Nanobody design against a YCII-related domain-containing protein from Solirubrobacterales

Target sequence: MPSFLFSFRAPRDYAPTADTRADWNGFFQGLSPHLEDIGNPIFSRQSVGETGGATVLGGYTLINAGSLEEARELAAGCPLVTRGGGVEIGEITPLSEMPGATRAGSQTTTA

Starting nanobody, numbered sequentially along the chain: QVQLQESGGGLVQAGGSLRLSCAASGNISGVNNYGWYRQAPGKEREFVAAINSFDLTVYADSVKGRFTISRDNAKNTVYLQMNSLKPEDTAVYYCASGRKRYWGQGTQVTVSS

Predicted starting complex, target first:
Amino acid sequence: MPSFLFSFRAPRDYAPTADTRADWNGFFQGLSPHLEDIGNPIFSRQSVGETGGATVLGGYTLINAGSLEEARELAAGCPLVTRGGGVEIGEITPLSEMPGATRAGSQTTTA
Amino acid sequence: QVQLQESGGGLVQAGGSLRLSCAASGNISGVNNYGWYRQAPGKEREFVAAINSFDLTVYADSVKGRFTISRDNAKNTVYLQMNSLKPEDTAVYYCASGRKRYWGQGTQVTVSS
């Protein structure tokens, strides 16, 4: 089953509260059949290169789902969506499926 | 390298309780979240509960309200308190961490009717 990264994007002034903790608990409980890694909040961050925007990296979770659309539907309940943030969703591509990939740590050659 | 060791399994009557422990040792400074999984004979390993570095907890629907995951950071130990046990809870219980990179060897829980 495909794996997806949920990258939680928080507004720069986001601060956890008792109310937000309850919302996060409910969100993660709804993810329980899909959790690969419950993940963790991220409070310390730095950037190299172009990573700009109004939001910052606030945490991550890994999930399994049948498709990117299902993953998006699962992310829709994230507490950040109504608080000026959101979820950036990436489908994780196994190395064996990369274009030009070869097995056992071989170099990847572009066409 | 991280080692995980489960303990606390055993034979218990239906309706009874057990508390499982998972002791973590080794280079654990980068290990921030833990999960409990179980596997019954002839079935796939299934998720039971997880806890992260902020004490956010999640449970499988089949155990919610009966099981509680917790941790004691001073002892580097994660617990699974299992109450109101049912024969369907019979399985080998595994502790995992590091995005399921590290697994214990498992502890048997048998619930008789």

All structures and binding changes here are computational predictions, not measurements.

1. What does Phe54→Tyr + Val58→Asp do to the starting nanobody? In its CDR2 loop, Phe54 touches target Pro41 and Phe43, and Val58 meets target Phe28, Ser32, Leu35 and Ile38. The pair is predicted to weaken binding greatly, and no reliable bound structure emerges. Burying a charge among mostly nonpolar residues is a plausible cause, though neither replacement is tested alone.

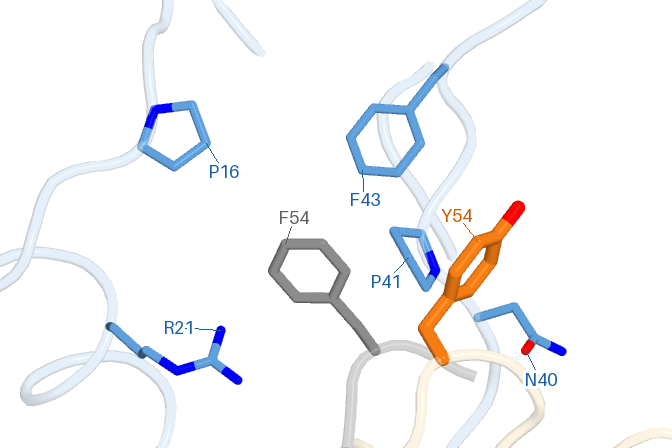
Phe54→Tyr near target Pro16, Arg21, Pro41 and Phe43, with the old side chain gray, the new one orange and target residues blue. The close-ups each come from a single predicted structure, whose polar contacts are dashed; the description keeps to bonds found in a majority of the models.

2. In CDR1, Asn33 hydrogen-bonds to target Asp37 and touches Ile38. How does Asn33→Arg compare? Predicted binding is about the same, so the starting sequence remains the working design. Arginine forms a salt bridge with target Asp37 and a hydrogen bond to Tyr60, but the cost of immobilizing and dehydrating it may cancel the gain.

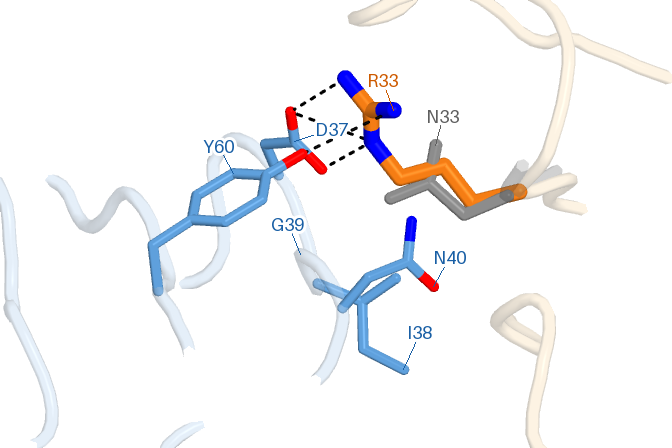
Asn33→Arg with target Asp37, Ile38, Gly39 and Tyr60.

3. What follows from Thr57→Glu, at a CDR2 position with no steady target contact? Little change in binding is expected, and the candidate is set aside. Glutamate finds no lasting partner either.

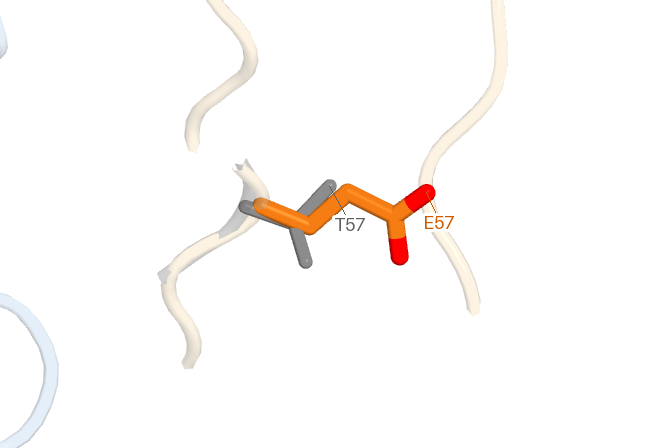
Thr57→Glu, with no target residue close enough to draw.

4. Binder Asn32 grazes target Asn40, while Leu56 lies against target Asn25, Phe28 and Ile38. How does Asn32→Asp + Leu56→Tyr fare? This candidate is expected to be a stronger binder and becomes the working design. Asp32 makes no steady contact, whereas Tyr56 meets Arg21, Trp24 and Phe28 on a target helix. Fuller coverage of that helix may help, but the two replacements' contributions cannot be separated.

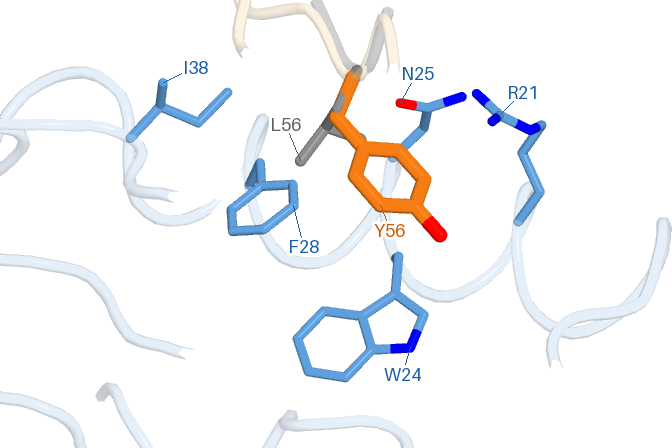
Leu56→Tyr with target Arg21, Trp24, Asn25, Phe28 and Ile38.

5. Binder Phe54 now touches target Pro16, Arg21, Pro41 and Phe43, and its backbone hydrogen-bonds to Arg21. What is the effect of Phe54→Ala? Predicted binding hardly moves, and Phe54 stays. Alanine retains the backbone bond and the Pro41 contact, suggesting that the ring contributes less than its many neighbors imply.

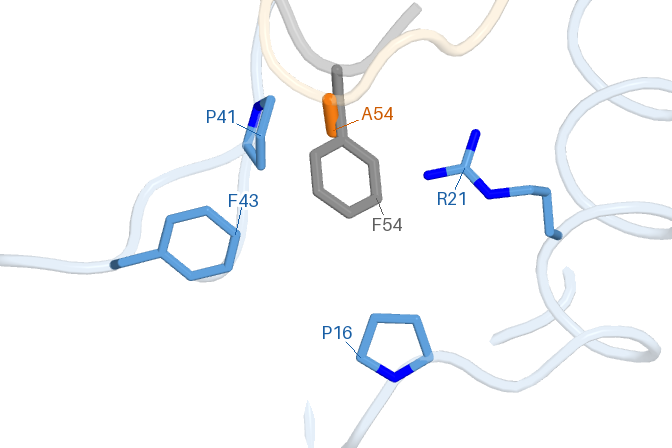
Phe54→Ala with target Pro16, Arg21, Pro41 and Phe43.

6. What about Phe54→Asp + Tyr56→Leu, replacing the rings that lie against target Pro41 and Phe43, and Trp24 and Phe28, respectively? The combination is predicted to weaken binding and is dropped. Asp54 forms a salt bridge with target Arg21, while Leu56 loses Arg21 and picks up Ile38. Placing a charge beside target Pro41, undoing the earlier tyrosine replacement, or both could be responsible.

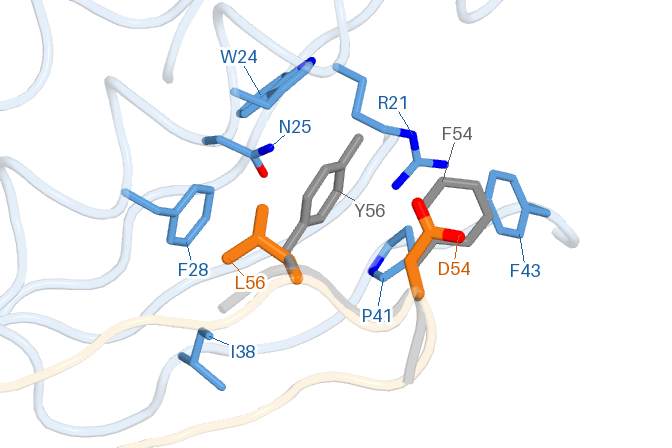
Phe54→Asp + Tyr56→Leu with target Arg21, Trp24, Phe28, Ile38 and Pro41.

7. The backbone of binder Tyr59 hydrogen-bonds to target Gln29 and Ser32. Does Tyr59→Phe make a difference? The candidate is expected to bind about as well, and the working design is unchanged. Both bonds survive, so the hydroxyl appears dispensable.

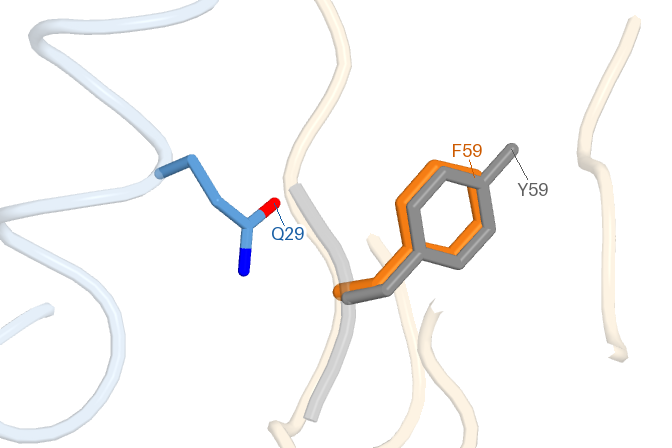
Tyr59→Phe beside target Gln29.

8. What happens with Tyr56→Val + Val58→Met? Binder Tyr56 covers target Arg21, Trp24 and Phe28, while Val58 sits against target Phe28, Gln29, Ser32 and Leu35. A much weaker binder is expected, with no dependable model of the complex, and the candidate is discarded. Valine may be too short at 56, or methionine too long at 58.

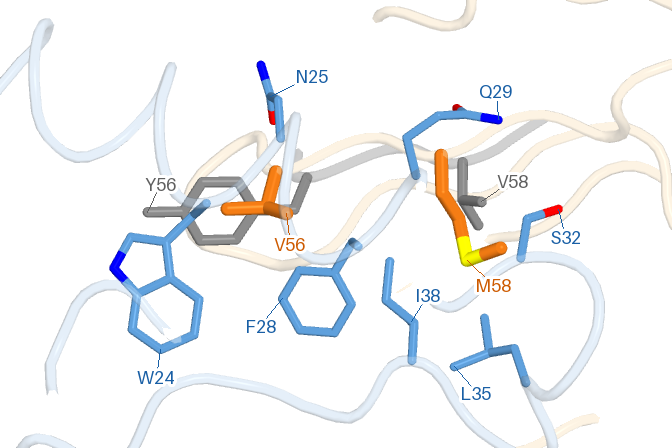
Tyr56→Val + Val58→Met with target Trp24, Phe28, Gln29, Ser32 and Leu35.

9. How does Tyr56→Ile fare on its own at the same patch of target Arg21, Trp24 and Phe28? Predicted binding is essentially level, and tyrosine is kept. Isoleucine touches all three and adds target Asn25. Reaching this patch with a sizable nonpolar surface seems to matter more than being aromatic.

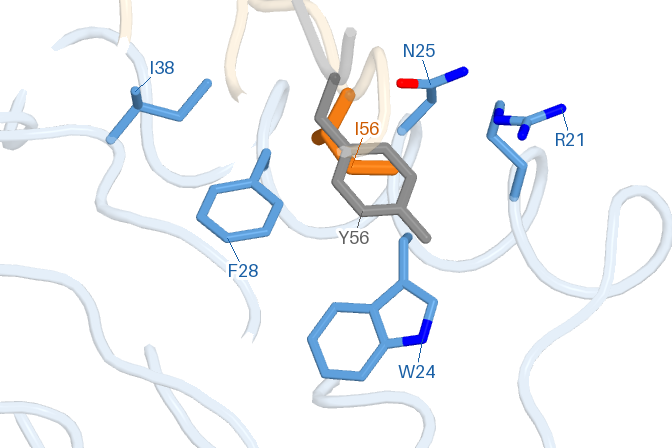
Tyr56→Ile with target Arg21, Trp24, Asn25 and Phe28.

10. Binder Asn52 hydrogen-bonds to the backbone of target Gly39, and Ser53 bonds to target Asn40 through both backbone and side chain. What does Asn52→Ser + Ser53→Gly do? It is predicted to weaken binding and is not carried forward. Ser52 rests against target Ile38, and Gly53 has no steady contact. The lost hydrogen bonds, perhaps together with a looser CDR2, offer a likely explanation.

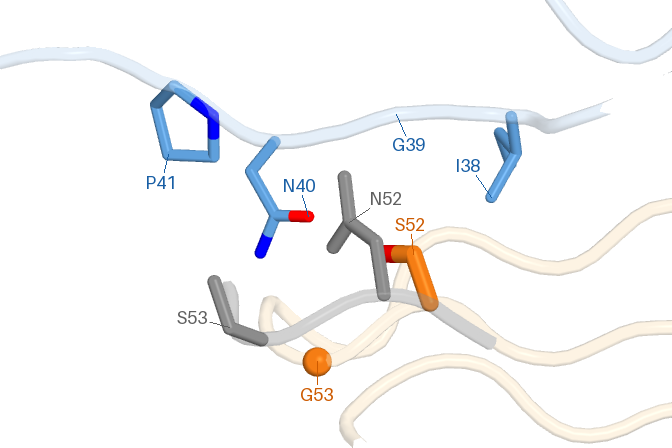
Asn52→Ser + Ser53→Gly with target Ile38, Gly39, Asn40 and Pro41.

11. What comes of Ile51→Asn + Tyr56→Asn, where Ile51 only brushes target Ile38 and Tyr56 meets target Arg21, Trp24 and Phe28? The candidate is expected to be a weaker binder, so the working design stands. Asn51 remains marginal to the interface, and Asn56 keeps only target Phe28. Reduced helix coverage could matter, but so could a polar residue at 51.

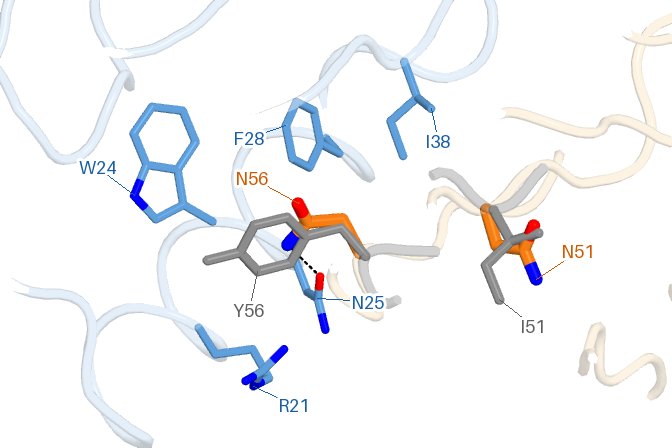
Ile51→Asn + Tyr56→Asn with target Arg21, Trp24, Phe28 and Ile38.

12. In the working design, Thr57 makes only glancing contact with target Asn25, Phe28 and Ile38. What does Thr57→His change? It is predicted to strengthen binding and is carried forward. His57 lies against target Asn25 and hydrogen-bonds to it through its own backbone. The ring may steady this contact, which glutamate did not make in the earlier design.

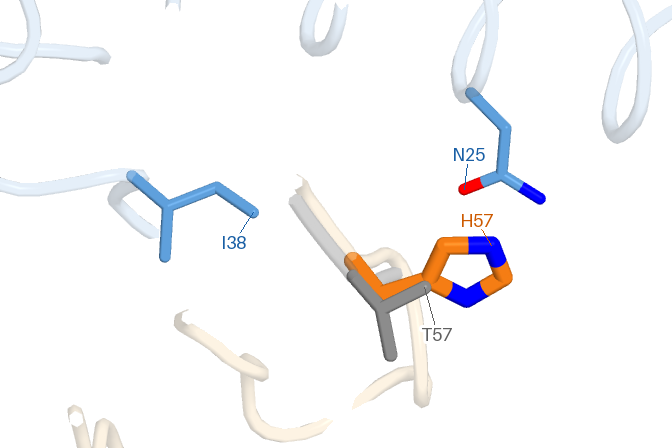
Thr57→His with target Asn25 and Ile38.

13. How does Tyr59→Leu affect the position whose backbone bonds to target Gln29 and Ser32? Binding is predicted to weaken, and Tyr59 stays. The bond to target Ser32 disappears, and binder His57 no longer rests against target Asn25. Since phenylalanine was tolerated, an aromatic ring probably helps hold this stretch of backbone in place.

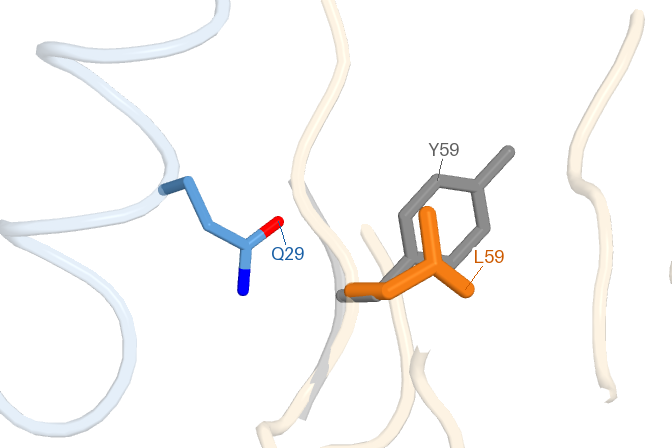
Tyr59→Leu beside target Gln29.

14. In CDR3, Arg99 touches target Asp37 and forms a salt bridge with it. What results from Arg99→Gly? The candidate is expected to be a stronger binder and becomes the working design. Gly99 scarcely reaches target Glu36 and Asp37, while binder Ala50 and Asn52 settle against target Ile38, and Asn52 loses its bond to target Gly39. Removing a bulky side chain may let the nanobody seat differently, though the contacts do not clearly explain the gain.

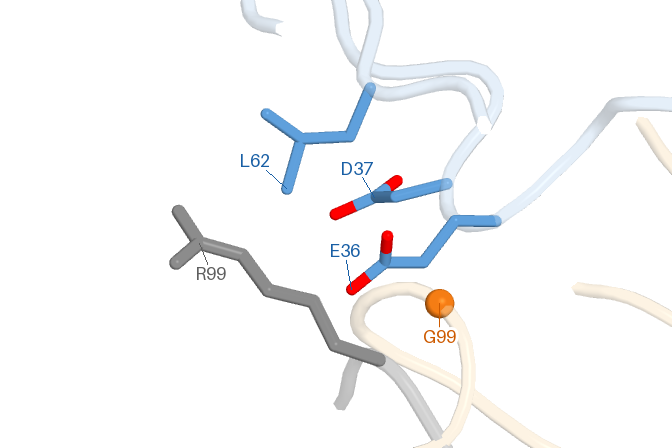
Arg99→Gly with target Glu36, Asp37 and Leu62.

15. Binder Ile51 still just skims target Ile38. What is the effect of Ile51→Gln alone? It is predicted to weaken binding sharply and is rejected. Glutamine makes the same faint contact, so the interface offers no explanation. This residue commonly points into a nanobody's core, where a polar group could disturb the support for CDR2.

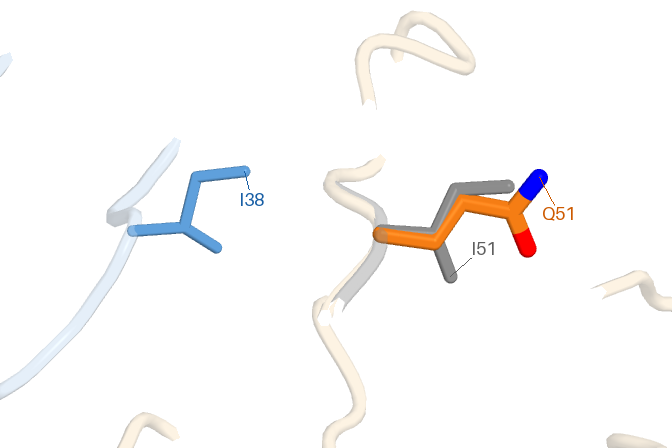
Ile51→Gln near target Ile38.

16. And Ile51→Lys, at that same position near target Ile38? A far weaker binder is expected, and isoleucine remains. Lysine also has little contact with the target, while binder Asn33 and Asn52 lose their contacts with target Ile38. As with glutamine, disturbed packing within the nanobody is a plausible cause.

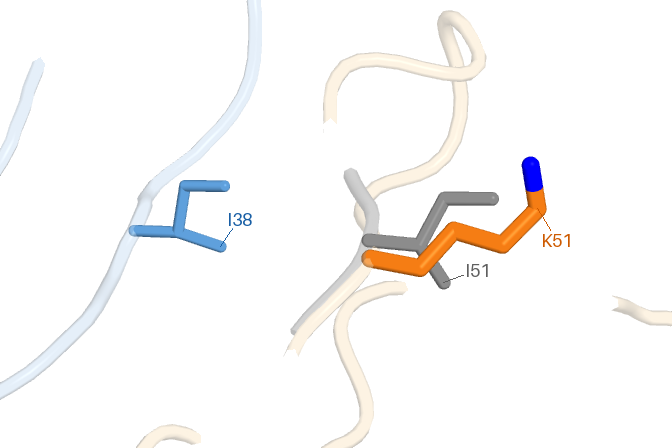
Ile51→Lys near target Ile38.

The best design overall is candidate 14, carrying Asn32→Asp + Leu56→Tyr + Thr57→His + Arg99→Gly. It is expected to be a much stronger binder than the starting nanobody, and its interface is predicted with confidence.

Final sequence: QVQLQESGGGLVQAGGSLRLSCAASGNISGVDNYGWYRQAPGKEREFVAAINSFDYHVYADSVKGRFTISRDNAKNTVYLQMNSLKPEDTAVYYCASGGKRYWGQGTQVTVSS

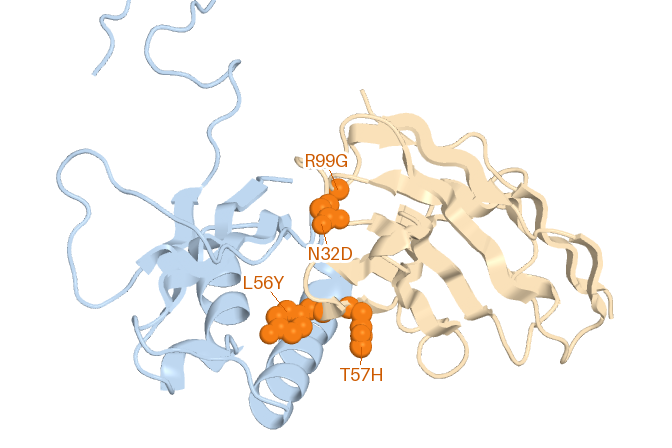
The final complex, with the target pale blue, the binder pale orange and side chains that differ from the start as orange spheres.

The predictions favor an interface carried mainly by CDR2. Against the target's helical surface, they favor tyrosine or isoleucine at binder position 56 to cover target Arg21, Trp24 and Phe28, histidine at 57 beside target Asn25, and an aromatic residue at 59 to support backbone bonds to target Gln29 and Ser32. Valine at 58 is worth keeping, although its alternatives were tried only in pairs.

Along the target loop from Asp37 to Asn40, the modelled contacts come largely from the binder's small polar Asn33, Asn52 and Ser53. Position 54 tolerates phenylalanine or alanine, and glycine is preferred to arginine at 99. The predictions argue against polar or charged residues in place of binder Ile51, and against pursuing salt bridges for their own sake, since no candidate that introduced one improved predicted binding.